Tuning a minibinder against a staphylococcal acetyltransferase

A lone phenylalanine stood out among the many lysines and arginines of the binding site on the target, a GNAT family acetyltransferase from Staphylococcus. The site spanned helices, strands and loops, and the binder was an 80-residue helical miniprotein.

Target sequence: MHFKKATIEDVAIIHKLMMDAFAEYANVKVPSTALLEKEDDIRKSFLHHKEEAIIAYDADKPVGMLRFKINNQALSFHRVSIDSKVQGRGIGKQLLNYLEYHSYQNGITELVCKVRMNVTKNMKFYSDLGYVISDKKILTKPNNQLLELATMTKLLN

Starting binder: NPNMTLEEQQQELVKVFDYLEDKINKGKFTEAESLKKFGEGFDVLYAEAKKSLTEAELKEFRRIFESGKRDIMSLFDGQD

Co-folded model of the target and the binder:
């Protein structure tokens, strides 16, 4: 398993990994906005909003990614995407461990993500990696559905 | 500045987005408020852009705005 910081040429790979991973959120009460994103949206975010991404490769095959932004000494990440055909191999953990190592090497002091609180597998995944809940919000989406989000944070020493 | 290029206008829109992202991350605005404020910022920039940009450039500037709206919506979404 090796990890690469994405370039603009990788946007199609990132989009495909994201769409495959988030397909399960198409039919829930609050669909994921990931499903609305186009390749061009990701490209513009890289060019104009200081967004970056890391891709995990199994040999030459992209099997996972996450997208992130750095603001001061905090790194916020989102759209963690793992190829469903290789689930159960700990790729998500390896990707997040790489992010933590990379972040520490670049002077980042905290990692931040937002997690849907009703998705207990994800809450447990981040909790097992040492993330703690630092904030909770109940959001009213445009379809009048409620979304309960936890902000989860890991401090780096 | 009435002589700004499309790229310079886009950078001004990025500043509006960055301001909103900071406030959103601090819990200051709802999704509806954020989209409204982003639209208001765009409207100011678009009024200036009309003075100097071509019709094709104005269409592209509006497309960039629509992409930015989707980015704001994503800030109110959870992981996975």
């Amino acid at each position: 398993m090796h990890f690469k910081k994405a370039t603009i040429e990788d946007v199609a790979i990132i989009h495909k990994l994201m769409m495959d991973a988030f397909a399960e959120y198409a039919n829930v009460k609050v669909p994921s906005t990931a499903l609305l994103e186009k390749e061009d949206d990701i490209r513009k975010s890289f060019l104009h909003h200081k967004e970056e991404a890391i891709i995990a490769y199994d040999a030459d095959k992209p099997v996972g990614m996450l997208r992130f932004k750095i603001n001061n000494q905090a790194l916020s990440f989102h759209r963690v995407s793992i190829d469903s055909k290789v689930q159960g191999r700990g790729i998500g953990k390896q990707l997040l461990n790489y992010l933590e190592y990379h972040s520490y090497q670049n002077g980042i002091t905290e990692l931040v993500c937002k997690v849907r609180m009703n998705v207990t597998k994800n809450m447990k995944f981040y909790s097992d990696l040492g993330y703690v809940i630092s904030d909770k919000k109940i959001l009213t989406k445009p379809n009048n559905q409620l979304l309960e989000l936890a902000t989860m944070t890991k401090l780096l020493n | 500045n009435p002589n700004m290029t499309l790229e310079e206008q886009q950078q001004e829109l990025v500043k509006v987005f960055d301001y909103l992202e900071d406030k959103i991350n601090k819990g200051k605005f709802t999704e509806a408020e954020s989209l409204k404020k982003f639209g208001e910022g765009f409207d100011v920039l678009y009024a200036e852009a009309k003075k100097s940009l071509t019709e094709a450039e104005l269409k592209e500037f509006r497309r960039i705005f629509e992409s930015g709206k989707r980015d704001i919506m994503s800030l109110f979404d959870g992981q996975d």

All structures and outcomes here came from computation, and none was measured in an experiment. Each candidate was made from the best design so far, called the parent, and compared with it. Mutated positions always belong to the binder.

The first candidate changed D to M at position 80, the end of the binder's tail. The starting design could not be placed reliably on the target, so D80 had no known partners. For this mutation, the model expected binding to hold. The placement stayed uncertain, which suggested that removing this acidic side chain was not enough, and the start remained the parent.

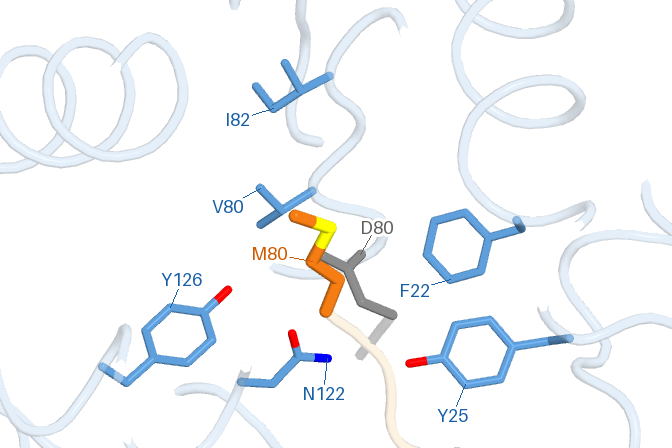
D to M at position 80, with the old side chain gray, the new one orange and target residues, including F22, N122 and Y126, blue. The close-ups each come from a single predicted structure, whose polar contacts are dashed; a bond that most other predictions lack is treated as absent in the text.

Next came S to E at position 74, in the third helix, again with no known contacts. Introducing it was predicted to lower binding. No dependable structure emerged to explain why, and the mutation was dropped.

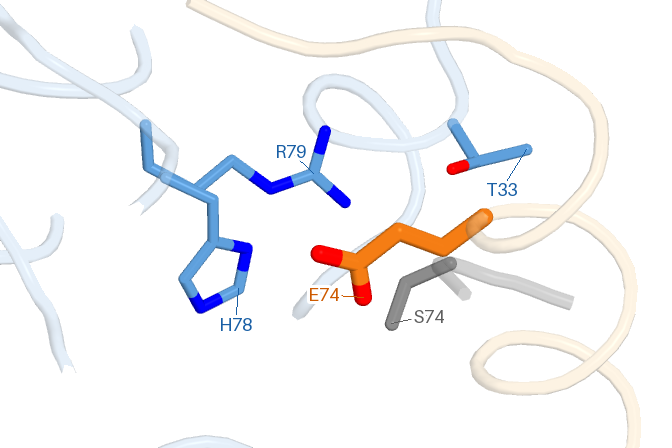
S to E at position 74, with target T33, H78 and R79.

The third candidate paired D to S at position 22, in the first helix, with F to V at position 76, at the end of the third. With both made, the binder was expected to bind worse. Contacts were undefined before and after, so the cause stayed open, and neither was kept.

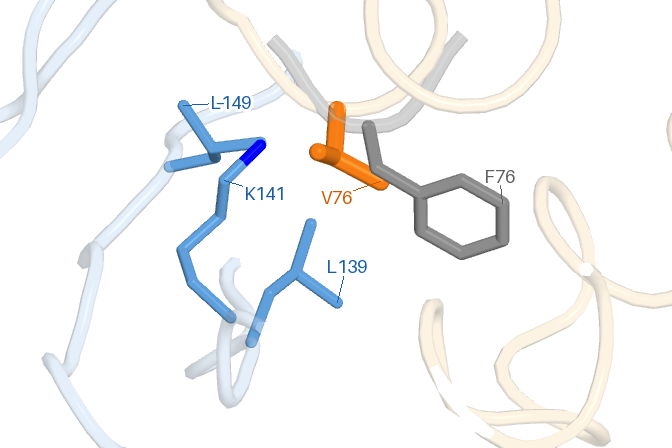
F to V at position 76, with target L139, K141 and L149.

Another pair combined D to N at position 22 with D to P at position 77, in the tail. For these mutations, the model expected binding to fall. Both removed negative charge, which might matter against so basic a site, but no reliable complex supported that inference. The parent stayed.

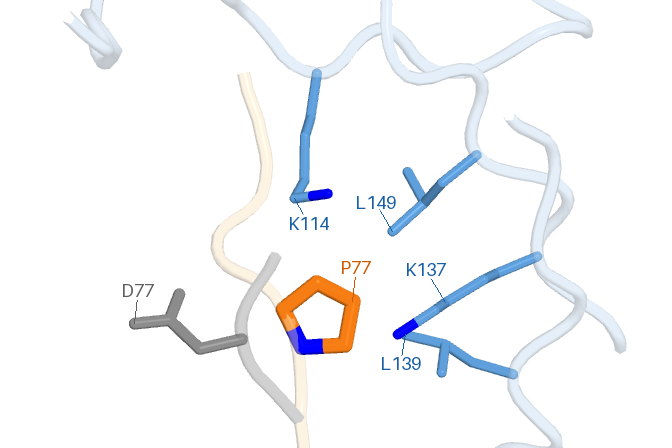
D to P at position 77, the old binder laid onto the new pose, with target K114, K137 and L139.

The fifth candidate altered the third helix, with S to Y at position 67 and F to Q at position 76. Introducing them was predicted to lower binding. Neither parent nor candidate settled convincingly on the target, so the loss went unexplained, and the pair was discarded.

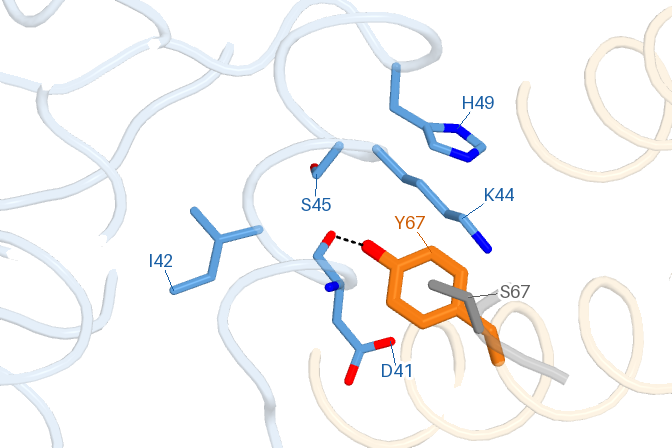
S to Y at position 67, with target D41, K44 and S45.

The sixth changed Q to N at position 79 and D to N at position 80, tail residues without known partners. With these made, the binder was expected to bind better, and it became the parent. It now took up a well-defined position, with the backbone of N79 hydrogen-bonded to that of target R79, and N80 bonded to target Y126. Short, neutral amides may have helped the tail settle there, though the two contributions could not be separated.

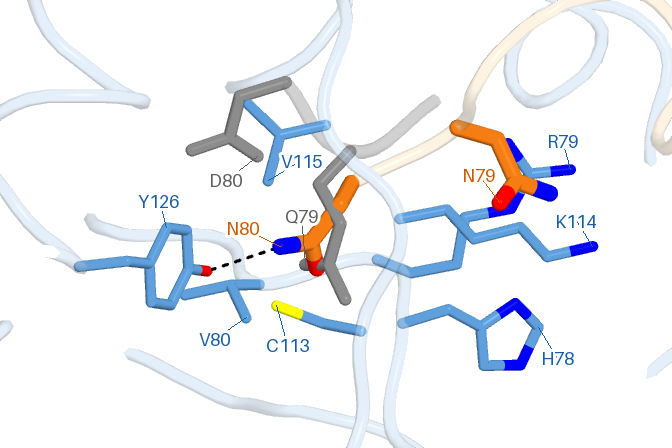
Q to N at position 79 and D to N at position 80, with target H78, R79, K114 and Y126.

Then came I to L at position 24 and F to H at position 76. I24 had no lasting target contact, while the backbone of F76 bonded to target K141. For this pair, the model expected binding to fall, and it was dropped. L24 still made no contact. H76 kept the backbone bond, hydrogen-bonded to target K114 and lay against target L139 and L149. A polar ring may have suited those leucines poorly, or L24 may have disturbed the binder's fold.

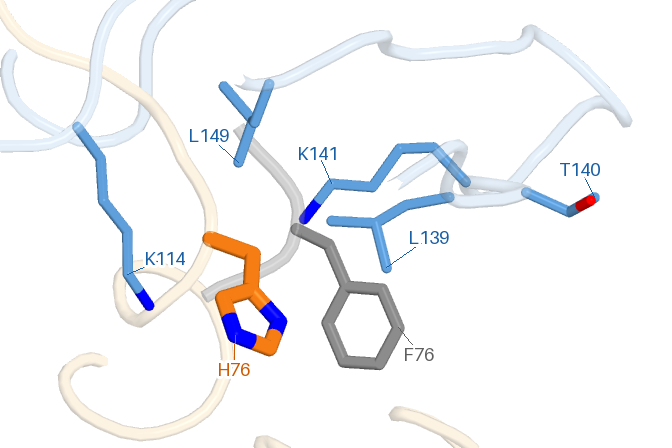
F to H at position 76, with target K114, L139, K141 and L149.

The eighth candidate carried F to P at position 76 and D to A at position 77. Beside the bond from F76 to target K141, D77 hydrogen-bonded to target T33 and formed a salt bridge with target R116. Introducing the pair was predicted to lower binding sharply, and the parent stayed. The complex lost its defined arrangement. Alanine cannot replace a carboxylate's bonds, and proline can distort a helix, so either could have been responsible.

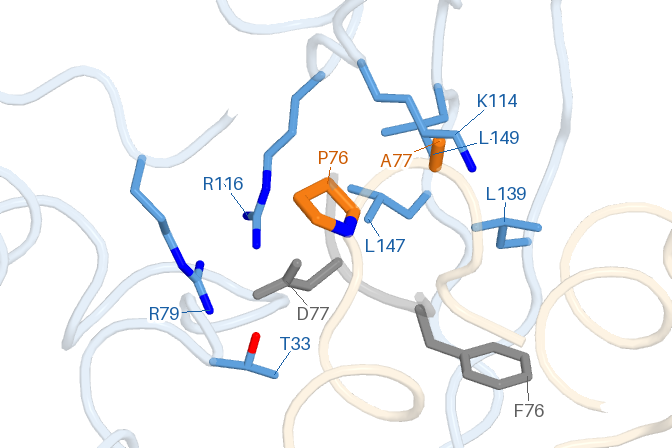
F to P at position 76 and D to A at position 77, laid onto the parent's pose, with target T33, R116 and L139.

The ninth combined N to D at position 25 with L to M at position 75. N25 only grazed target K114 and K137, and L75 had no regular partner. With both made, the binder was expected to bind about equally well, so neither was kept. D25 formed no lasting contact despite those lysines. The backbone of M75 bonded to target K114, and D77 to target S32, apparently to little net effect.

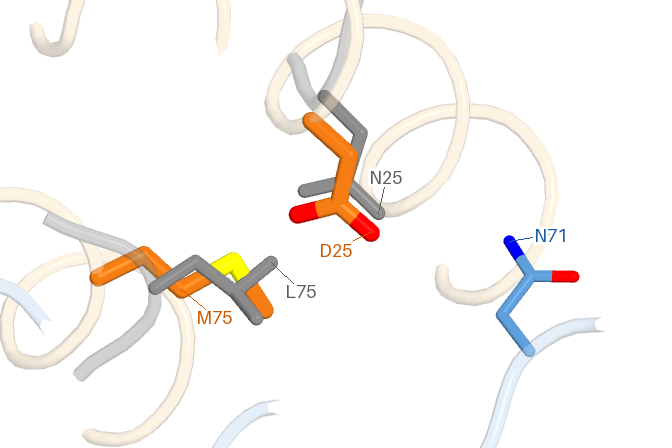
N to D at position 25 and L to M at position 75, the old binder laid onto the new pose, with target N71.

Next were R to D at position 63 and M to I at position 73. R63 formed a salt bridge with target D40, while M73 brushed target T33 and L36. For these mutations, the model expected binding to hold, and the parent stayed. The bridge vanished and I73 remained marginal, while the first helix gained contacts and the third lost some. Either the bridge mattered little or the shifts balanced out.

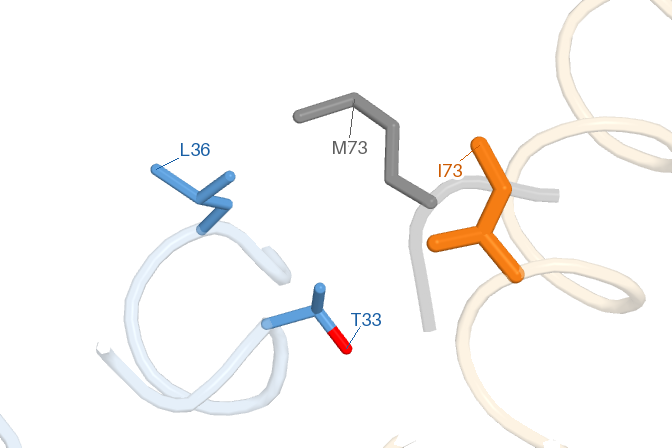
M to I at position 73, with target T33 and L36.

The eleventh candidate joined Q to S at position 10 with D to A at position 77. Q10 lay against target H48 and hydrogen-bonded to it, and D77 held target T33 and R116. Introducing both was predicted to lower binding greatly, and they were rejected. The binder again had no trustworthy placement. Two large losses now shared A77, which implicated the missing aspartate without isolating it.

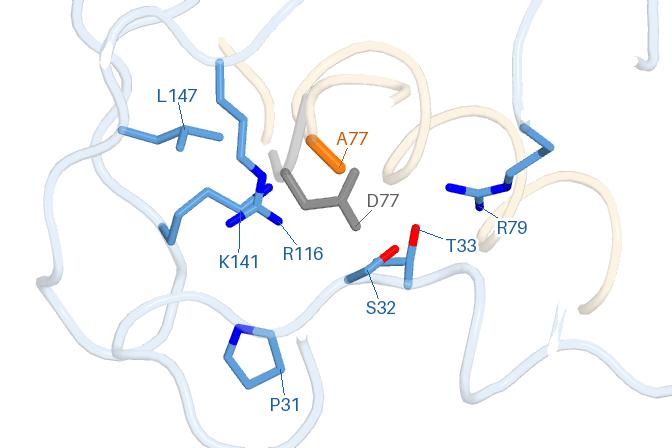
D to A at position 77, with target S32, T33 and R116.

The twelfth changed E to I at position 60 and N to S at position 80. E60 paired with target K44, and N80 bonded to target Y126. With these made, the binder was expected to bind worse, so the parent stood. I60 had no steady partner, whereas S80 contacted target H78, C113, K114 and Y126. Losing the salt bridge was a plausible cause, though the rearranged tail could also have contributed.

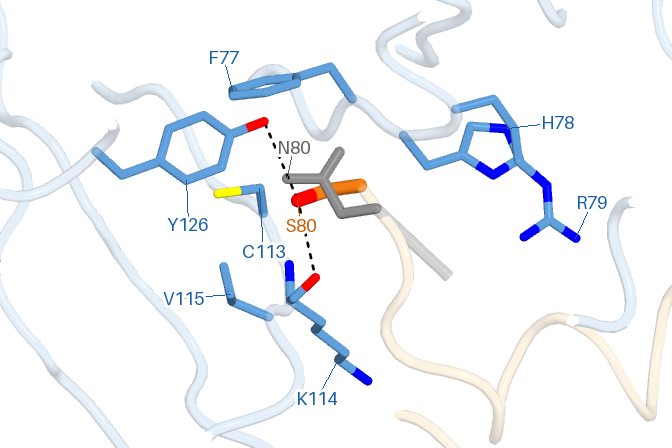
N to S at position 80, with target H78, C113, K114 and Y126.

A single mutation followed, N to S at position 79, where the backbone bonded to target R79. For this change, the model expected binding to hold, and N79 was retained. S79 preserved that bond, rested against target H78 and bonded to the backbone of target K114. The position seemed to work largely through its main chain, with either small polar residue serving.

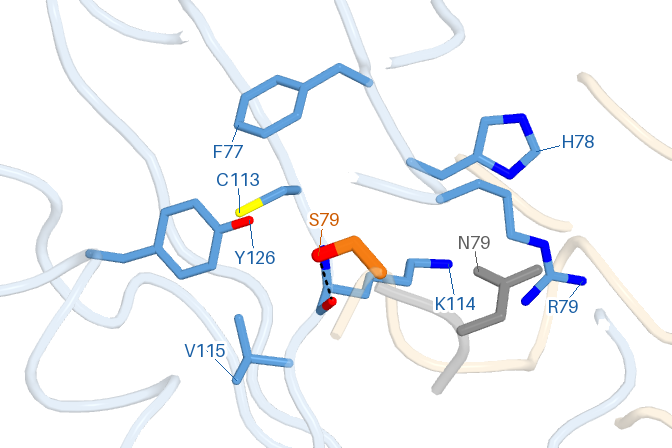
N to S at position 79, with target H78, R79 and K114.

The fourteenth candidate changed D to L at position 71, a third-helix residue with no persistent target contact. Introducing leucine was predicted to raise binding greatly, and this became the parent. L71 packed against target S45, and N79 gained a hydrogen bond to the backbone of target R79. Burying an unpaired carboxylate is costly, so a nonpolar, helix-favoring side chain probably fitted this spot better.

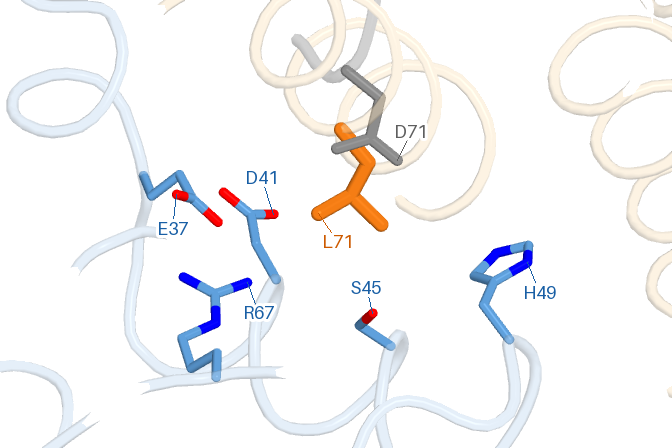
D to L at position 71, with target D41, S45 and H49.

In the second helix came E to D at position 31. E31 formed a salt bridge with target K141 and leaned on target P142. With the shorter acid, the binder was expected to bind about equally well, and E31 stayed. D31 lost the proline contact but kept the bridge, amid gains and losses elsewhere, suggesting that side-chain length mattered little here.

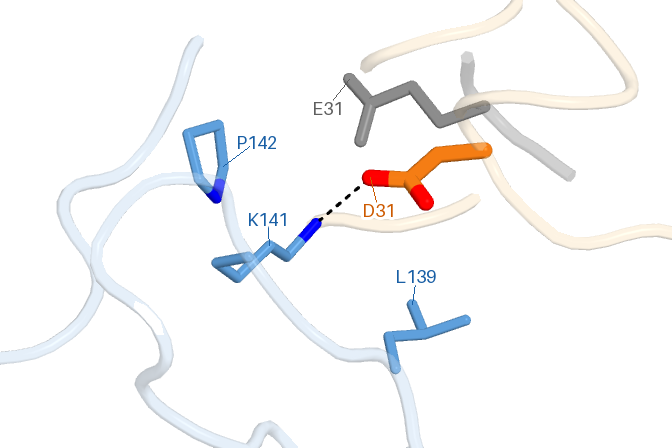
E to D at position 31, with target L139, K141 and P142.

The sixteenth candidate carried D to Y at position 77 and N to W at position 79. D77 engaged target T33 and R116, while N79 sat against target H78 and Y126 and bonded to the backbones of target R79 and K114. For this pair, the model expected binding to fall steeply, and it was discarded. No reliable complex remained. The bulky rings probably crowded the tail while removing its polar bonds.

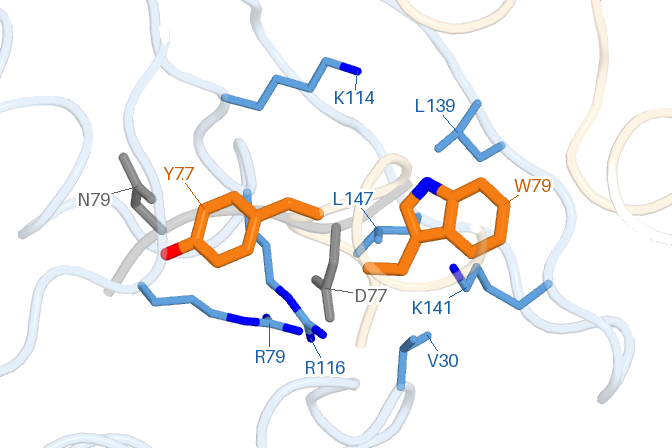
D to Y at position 77 and N to W at position 79, laid onto the parent's pose, with target R79, K114 and R116.

Then came I to D at position 64 and R to L at position 70. I64 rested against target K44. R70 touched target L36 and paired with target D41, but also lay against the like-charged target K38. Introducing both was predicted to raise binding, and this became the parent. D64 formed a salt bridge with target K44, and L70 packed against target L36, E37 and D41. Binder S67 and L71 gained packing too, although Q10 lost its hydrogen bond. The new charge pair, relief of repulsion, or both could explain the gain.

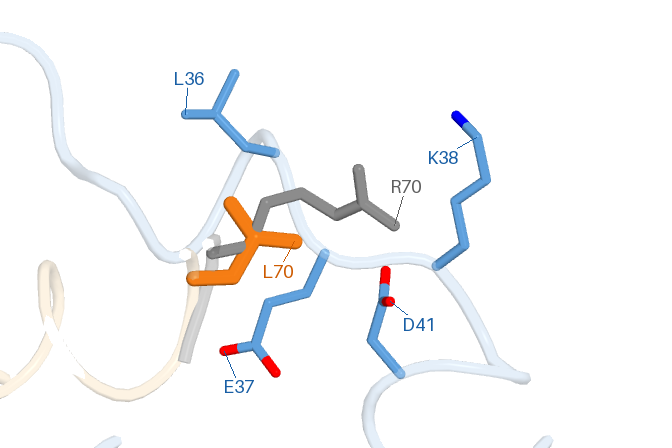
R to L at position 70, with target L36, E37, K38 and D41.

The eighteenth candidate changed F to S at position 76, where the ring lay on target L139 and the backbone bonded to target K141. With serine there, the binder was expected to bind about equally well, and F76 was retained. S76 only skimmed the target, and D77 lost its salt bridge to target R116 while gaining contact with target R79. Neither the ring nor that bridge appeared indispensable in this parent.

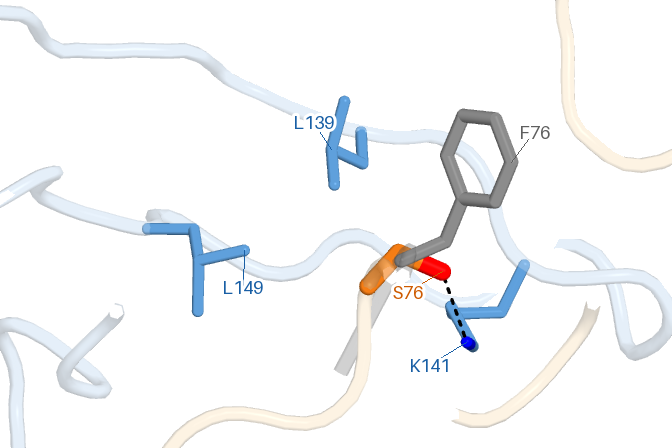
F to S at position 76, with target L139, K141 and L149.

The best design overall was the seventeenth candidate, predicted to bind far better than the start, with a confidently modelled interface. It carried the new residues D64, L70, L71, N79 and N80.

Its sequence: NPNMTLEEQQQELVKVFDYLEDKINKGKFTEAESLKKFGEGFDVLYAEAKKSLTEAELKEFRRDFESGKLLIMSLFDGNN

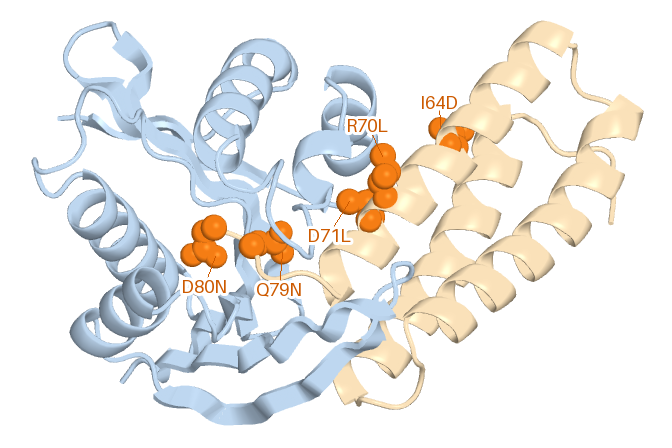
The whole final complex, with the target pale blue, the binder pale orange and side chains that differ from the start as orange spheres.

The predictions favored a third helix matched to the target surface from L36 to H49: acids at binder positions 60 and 64 facing target K44, serine at 67 bonding to target D41, and leucines at 70 and 71. Of these, only L71 was shown to help on its own. In the tail they favored aspartate at 77, against target T33 and R116, and small, neutral polar residues at 79 and 80, near target H78, K114 and Y126. Around this core, binder Q10, V14 and F17 covered target H48 and H49, while acids at 21 and 31 met target K69 and K141.

The predictions argued against an unpaired acid at 71 and, on the evidence of paired mutations, against replacing D77, putting a large ring at 79 or placing proline at 76 or 77.